The target was the IIB subunit of a PTS glucose transporter from Mycoplasmatota, possibly just one domain of it: MNFKIKLKIVFLSIITLGFIWIKWSKESKNQGNTIYQSKKSGINVNRLLEYIGKDNIKHISNTSSRLVVEIINPEEIQIENIKKLGKVSGIMLNSKKLSIILNEYTSAVKEELELLRGK

The starting binder was a 120-residue nanobody: QVQLVESGGGLVQAGGSLRLSCAASGSTFSPNSMGWYRQAPGKQREVVATSSRRYGPYYADSVKGRFTISRDNDKNTVDLQMNNLKPEDTADYYCRAFHQSPSGIAHRYWGQGTQVTVSS

Co-folded model of the target and the binder:
Amino acid sequence: MNFKIKLKIVFLSIITLGFIWIKWSKESKNQGNTIYQSKKSGINVNRLLEYIGKDNIKHISNTSSRLVVEIINPEEIQIENIKKLGKVSGIMLNSKKLSIILNEYTSAVKEELELLRGK
Amino acid sequence: QVQLVESGGGLVQAGGSLRLSCAASGSTFSPNSMGWYRQAPGKQREVVATSSRRYGPYYADSVKGRFTISRDNDKNTVDLQMNNLKPEDTADYYCRAFHQSPSGIAHRYWGQGTQVTVSS
């Protein structure tokens, strides 16, 4: 029983690992693209882009909790409307940059913002 | 209804100058900022220069020292003086205005564009 069973276990393990890798690849791709992104932004990112201005953005970056938008014209930034989006814990504007504290939503908002502006 | 009308585009040799002008029409229209963007064929629209009420002028790095933006609030016009023109400046040039009404509603306006061609 030992040798024949050990070979069957090894063979099934190899086949199972192959199917697991294929399934994992598909599930990771589908799950990440479908469910994961829809949970992360927490705000209406189309509205955020409108309140910043699509043509008013030079560059977008972030820290772990802060979205940083390098801007062209700070007068086009609709600060009060950005505050109303929810999840905004802080906001700061100077002549060059708009900084928005979004905490756990920061990475997802940045990604969606880049996609909407054609990056 | 607000309309932006550009003028002053044309063909010019490299090293030459052009002056673009944009007039905003509409009673009582007084935009918070006006400026110029440009788009070359196959490229995205990019900022050239802006003039705002609260901030100093902005210039793209590629035009600093060569272009000067100026605004006349009484006439609701914005001009772009373009000196030492290069073939790379060839594009459609668009006037832009931004206005936020007293009610807080923001409006962004674009002109129809004027073509600038710089030959070598």
């Amino acid at each position: 029983m030992n040798f024949k069973i050990k070979l069957k276990i090894v063979f099934l393990s190899i086949i199972t690992l192959g199917f697991i890798w294929i399934k994992w690849s598909k599930e990771s791709k589908n799950q990440g693209n479908t469910i994961y992104q829809s949970k992360k932004s927490g705000i209406n990112v189309n509205r955020l882009l409108e309140y910043i201005g699509k043509d008013n953005i030079k560059h977008i970056s972030n820290t772990s909790s802060r979205l940083v938008v390098e801007i062209i014209n700070p007068e086009e930034i609709q600060i009060e409307n950005i505050k109303k989006l929810g999840k905004v814990s802080g906001i700061m504007l100077n002549s060059k940059k708009l900084s928005i504290i979004l905490n756990e939503y920061t990475s997802a908002v940045k990604e969606e913002l880049e996609l909407l502006r054609g990056k | 209804q607000v309309q932006l009308v550009e003028s002053g585009g044309g063909l010019v040799q490299a090293g030459g100058s052009l002056r673009l002008s944009c007039a905003a029409s509409g009673s009582t229209f007084s935009p918070n900022s006006m400026g110029w963007y440009r788009q070359a064929p196959g490229k995205q629209r990019e900022v050239v220069a802006t003039s705002s009420r609260r901030y100093g002028p902005y210039y793209a790095d590629s035009v600093k020292g060569r272009f000067t933006i100026s605004r006349d609030n009484d006439k609701n016009t914005v001009d772009l003086q373009m000196n030492n023109l290069k073939p790379e400046d060839t594009a459609d040039y668009y006037c832009r205005a931004f206005h936020q009404s007293p009610s807080g509603i923001a409006h962004r306006y674009w002109g129809q564009g004027t073509q600038v061609t710089v030959s070598s």

The site was an acidic, largely helical patch spanning target residues Glu50 to Asp55 and Ile72 to Asn81. The nanobody's CDR2 gathered around Glu75, CDR3 reached Glu76 and Asp55, and framework side chains lay against Ile72 and Asp55. Numbering ran sequentially along each chain, without an antibody scheme, and every swap was in the binder. All structures and binding effects were computed, not measured.

The first candidate, N32D with Y55S, was predicted to engage the target less well than the starting design. Tyr55 in CDR2 had rested on the target's Pro74, Glu75 and Ser95, and serine traded that surface for a hydrogen bond to Glu75. Asp32 in CDR1 only grazed the same glutamate, but brought a like charge near it.

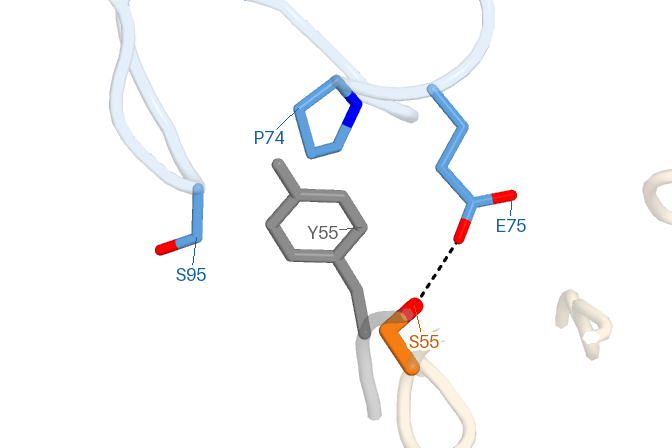
Y55S beside target Pro74, Glu75 and Ser95, with the old side chain gray, the new one orange and target residues blue. These views use one predicted model apiece and draw its polar contacts as dashes; the text follows the consensus of the predictions, so the two can differ.

The S33K and Y55W candidate was judged far worse in predicted binding, and could not be placed reliably. Ser33 in CDR1 had hydrogen-bonded to target Asn73. Both replacements were bulkier, so crowding was one possible cause.

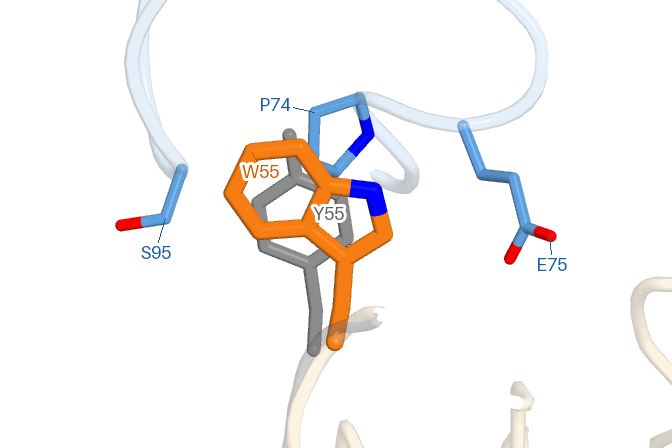
Y55W with target Pro74, Glu75 and Ser95.

For T50D with R108Q, computed binding was much lower, with no dependable pose. Thr50 in CDR2 had only brushed target Ile72, but Arg108 in CDR3 had formed a salt bridge with Glu76 and hydrogen bonds to the backbones of Glu50 and Glu76. Glutamine lacked the charge and reach of arginine, probably a serious loss here.

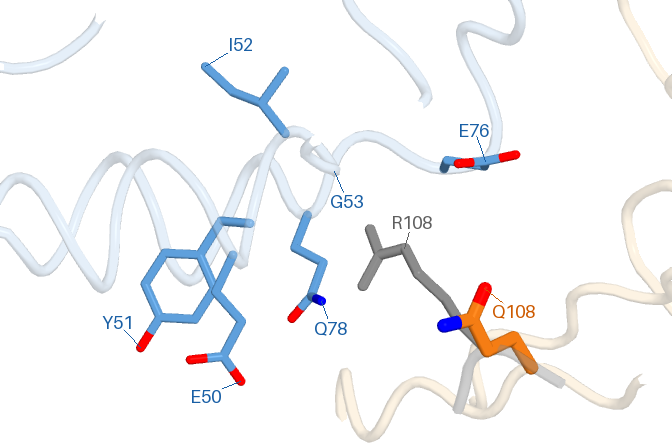
R108Q with target Glu50, Gly53, Glu76 and Gln78.

S52Y with Q100K was a probable impairment in the model, and its position was uncertain. Ser52 in CDR2 had nestled against target Glu75 and hydrogen-bonded to it, where a ring may not have fitted. Gln100 in CDR3 had hardly reached Gln78.

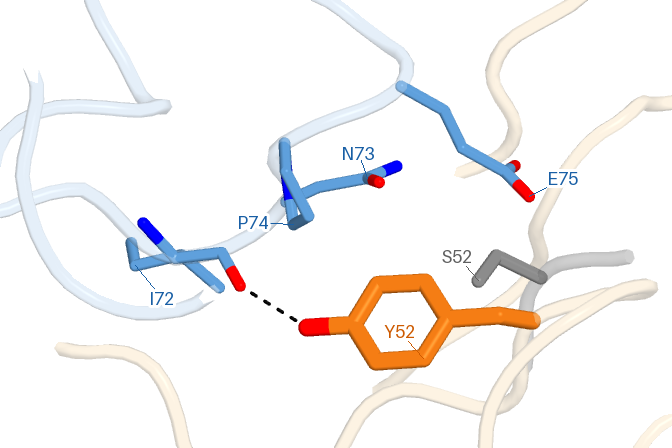
S52Y with target Ile72 through Glu75.

Y55F with A106G improved predicted engagement and became the current lead. Phe55 kept tyrosine's packing on target Pro74, Glu75 and Ser95, suggesting the hydroxyl was dispensable. Gly106, like alanine, only skimmed Gln78, but may have let CDR3 settle differently, since the backbone of nearby Gly104 gained a hydrogen bond to target Asn81. The binder's Asn32 also closed onto Glu75, while framework Tyr37 lost its bond to the Asp55 backbone.

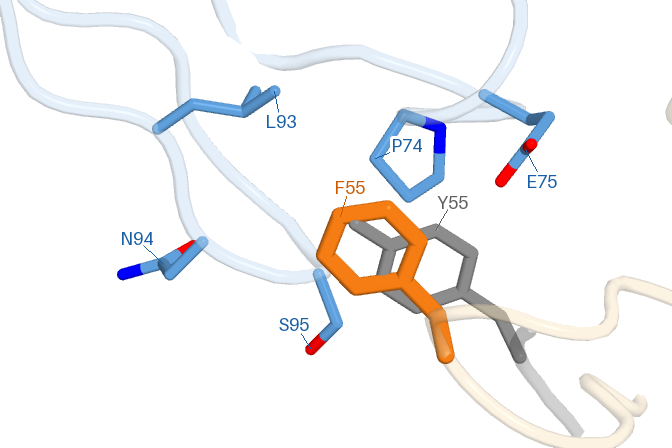
Y55F with target Pro74, Glu75 and Ser95.

The Y58R and R108Q candidate was judged a far poorer binder in the model, and had no trustworthy pose. Tyr58 in CDR2 now lay only loosely against target Lys58, where arginine might have been repelled. Arg108's grip on Glu50 and Glu76 was again given up.

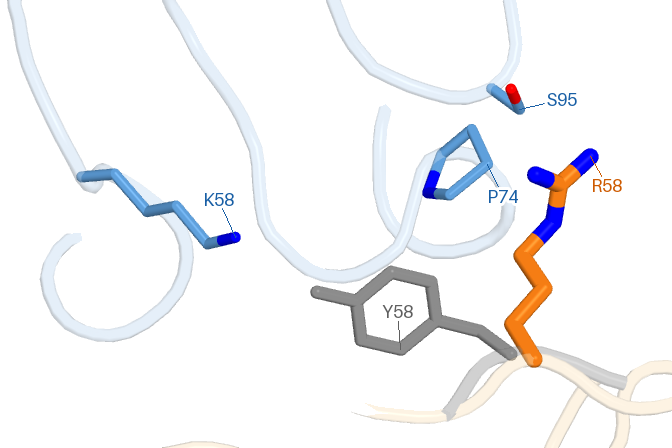
Y58R laid onto the earlier design's pose, with target Lys58, Pro74 and Ser95.

For Y58R with R108F, expected binding was also much lower and the placement unresolved. Phenylalanine offered bulk but no charge or side-chain hydrogen bonds for target Glu50 and Glu76, although the accompanying Arg58 could have contributed too.

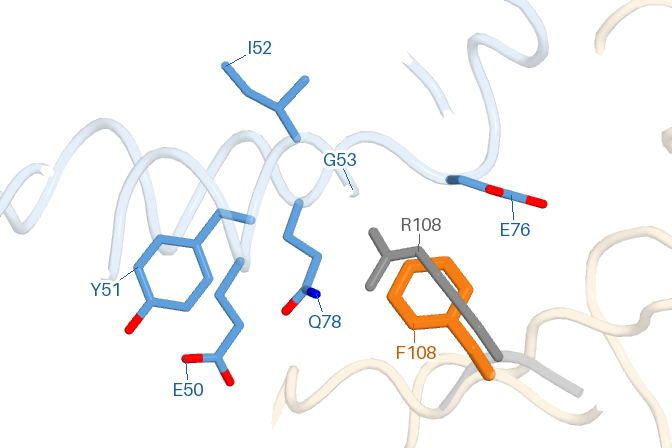
R108F with target Glu50, Gly53, Glu76 and Gln78.

F55L with Y58W came out as a likely setback in predicted binding. Leu55 held target Pro74 and Glu75 but no longer reached Ser95, and the larger Trp58 still made only glancing contact with Lys58. The binder's Asn32 also slipped off Glu75. Which swap mattered more was unclear.

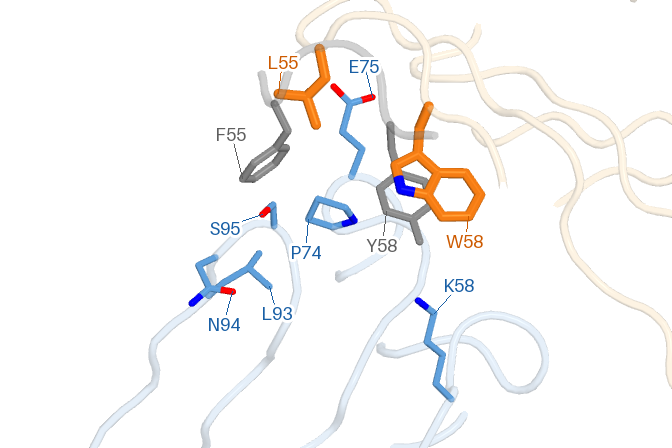
F55L and Y58W with target Lys58, Pro74, Glu75 and Ser95.

N32K with Y58D strengthened modelled engagement and took over as the current lead. Lys32 kept asparagine's packing on target Glu75 and added a salt bridge to it. Asp58 replaced a marginal contact with target Lys58 by a salt bridge to target Lys96. Each swap matched the local charge, which plausibly explained the gain.

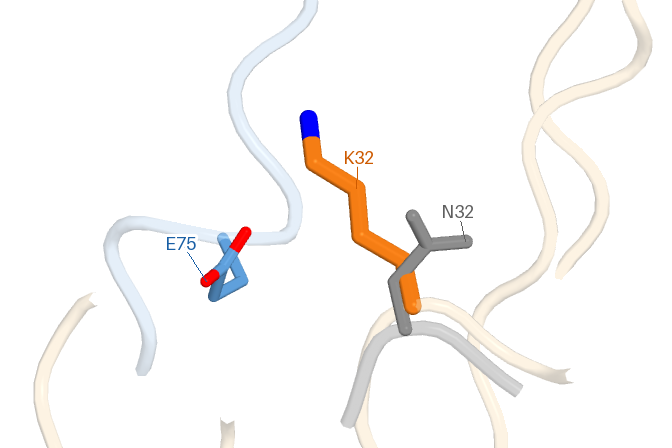
N32K with target Glu75.

The R53F and F55Y candidate was judged about equivalent in predicted binding, so the current lead stayed. Position 53 in CDR2 was peripheral to target Glu75 with either side chain, and restoring the hydroxyl at 55 left the packing on Pro74, Glu75 and Ser95 intact.

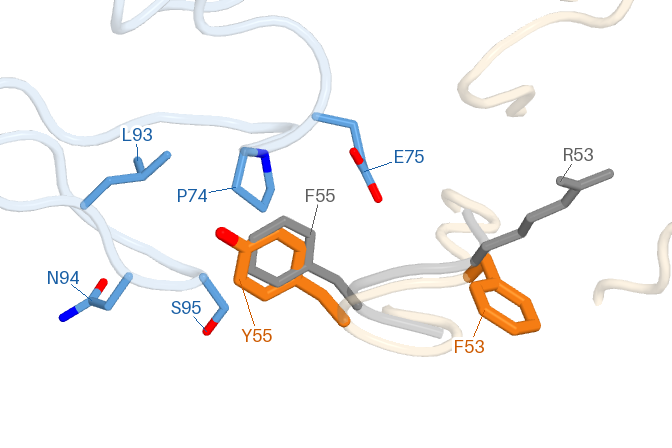
F55Y and R53F with target Pro74, Glu75 and Ser95.

For R53K with F55L, computed binding was higher, and this became the current lead. The swapped residues did not explain it: Lys53 made no consistent contact, and Leu55 again covered only target Pro74 and Glu75. The neighbouring network had shifted, however. The binder's Arg54 gained a salt bridge to Glu75 and its Arg96 one to Asp55, while Lys32 exchanged its salt bridge for a hydrogen bond to the Glu75 backbone. Ser52's hydrogen bond and Asp58's salt bridge were lost.

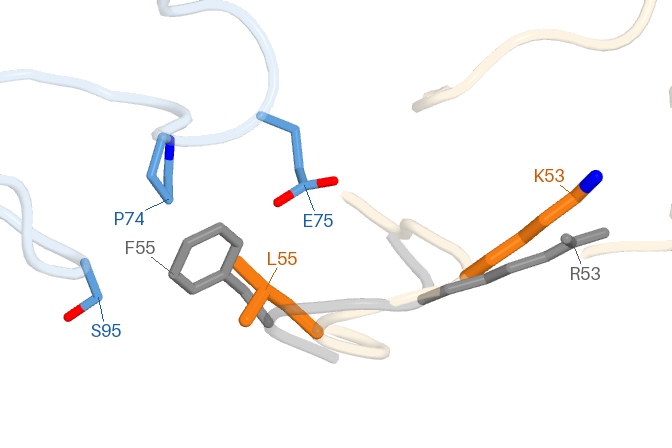
F55L and R53K with target Pro74, Glu75 and Ser95.

R96Y with G106H, both in CDR3, was a probable major impairment in the model. Arg96 had bridged target Asp55 and Glu76, whereas neutral tyrosine only packed and hydrogen-bonded with Glu76. His106 leaned on Gln78 but lacked the backbone hydrogen bond that Gly106 had by now made to it. The binder's Tyr37 recovered contact with Asp55, but Lys32 and Ser52 lost their packing on Glu75.

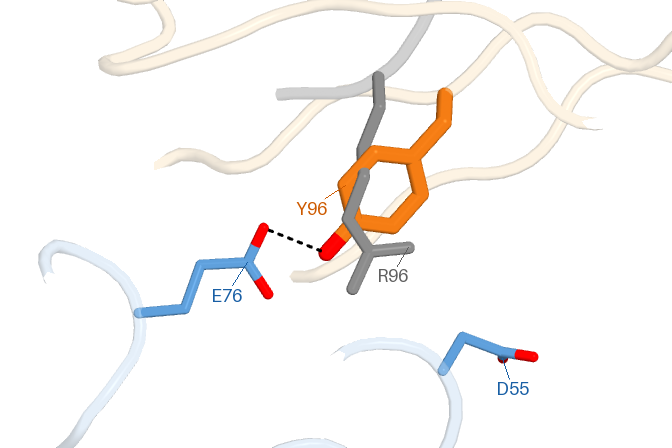
R96Y with target Asp55 and Glu76.

R54Y with F98Y sharply reduced predicted engagement. Tyr54 in CDR2 still lay on target Glu75 but could not form a salt bridge, and Tyr98 in CDR3 covered Glu75 and Glu76 as phenylalanine had. The binder's Ser52 and Leu55 backbone gained hydrogen bonds to Glu75, apparently too little to offset the lost charge and the broken bonds from Gly104 and Gly106 to Asn81 and Gln78.

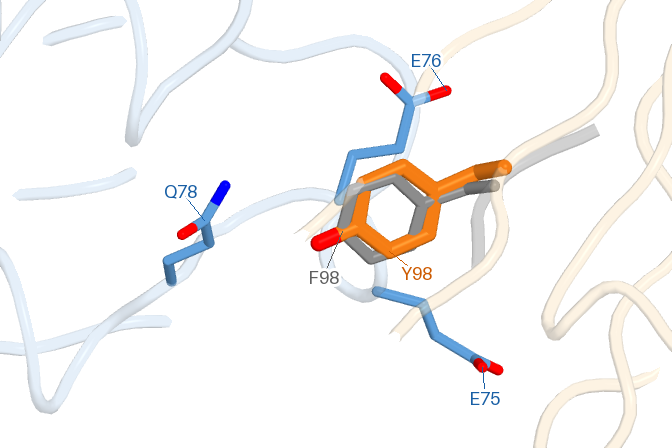
F98Y with target Glu75, Glu76 and Gln78.

The R54Y and G106T candidate was judged far weaker in modelled binding. Tyr54 now scarcely met target Glu75. Thr106 packed against Gln78 and bonded to the Glu76 backbone, but glycine's bond to Gln78 was gone, as were those from Gly104 to Asn81 and Lys32 to Glu75. New contacts, including framework Gln44 to target Lys119, did not seem to compensate.

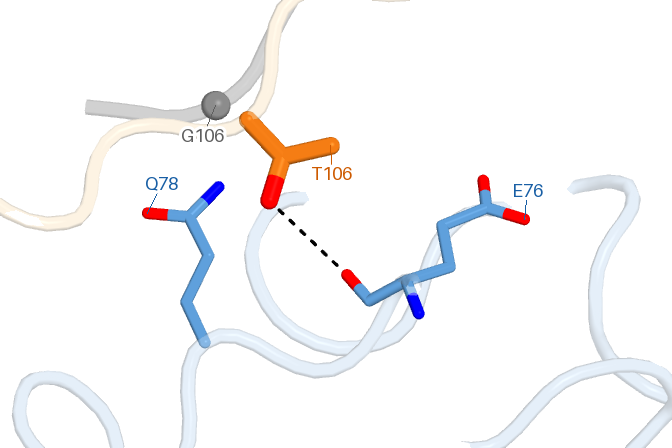
G106T with target Glu76 and Gln78.

For I105V with R108E, predicted binding was much lower, and no reliable complex emerged. Ile105 in CDR3 had been at the fringe of target Gln78, so the likelier cause was the charge reversal at 108, which put an acid where arginine had paired with Glu76.

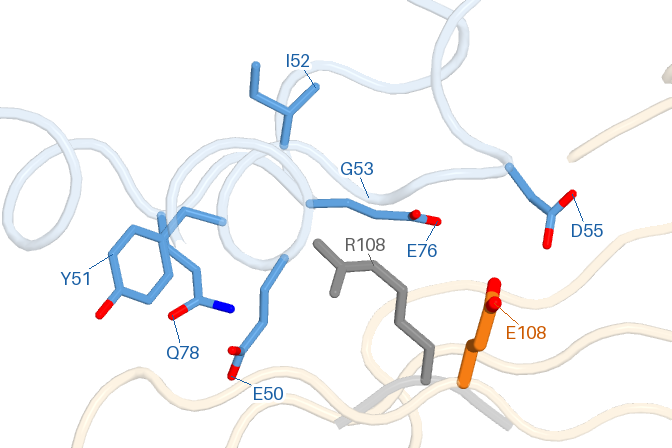
R108E with target Glu50, Asp55 and Glu76.

R96K with G106R was a probable large loss in computed binding. Lys96 kept the salt bridge to target Glu76 but not to Asp55, suggesting that spanning both took arginine's broader head group. Arg106 rested on Gln78 without glycine's backbone bond. Despite a few new contacts elsewhere, the binder's Lys32 and Ser52 again lost their packing on Glu75.

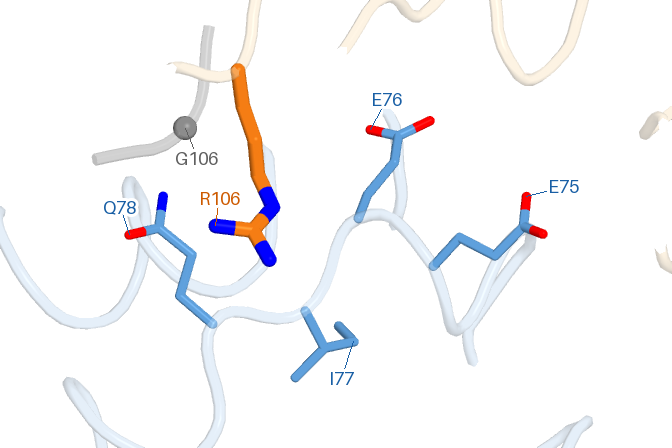
G106R with target Glu75, Glu76 and Gln78.

The best design overall carried N32K, R53K, Y55L, Y58D and A106G. It was predicted to bind far better than the start, with moderate confidence in its interface: QVQLVESGGGLVQAGGSLRLSCAASGSTFSPKSMGWYRQAPGKQREVVATSSKRLGPDYADSVKGRFTISRDNDKNTVDLQMNNLKPEDTADYYCRAFHQSPSGIGHRYWGQGTQVTVSS

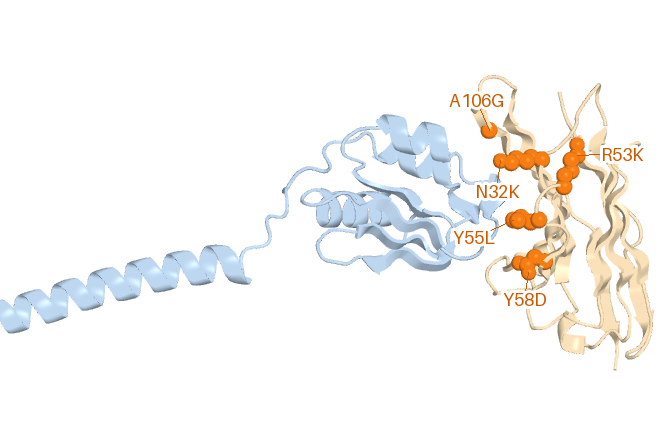
The final complex, with the target pale blue, the binder pale orange and side chains that differ from the start as orange spheres.

Because swaps always came in pairs, the lessons for single positions remained inferences. The predictions favored positive charge facing the target's acids: Arg108 at Glu76 and the Glu50 backbone, Arg96 between Asp55 and Glu76, and Arg54 and Lys32 at Glu75. They favored glycine at binder position 106, with the CDR3 backbone bonding to Gln78 and Asn81, small serines at 33 and 52, and leucine or a single aromatic ring at 55 over Pro74. The binder's Phe98 covered Glu75 and Glu76, while framework Tyr37 and Val47 met Ile72, and Trp110 met Asp55. Position 53 was tolerant, and 58, near target lysines, seemed to suit an acid, although its salt bridge did not persist. The changes to avoid were replacing arginine at 54, 96 or 108, even with lysine at 96, adding bulk at 33, 52 or 106, and putting serine or tryptophan at 55.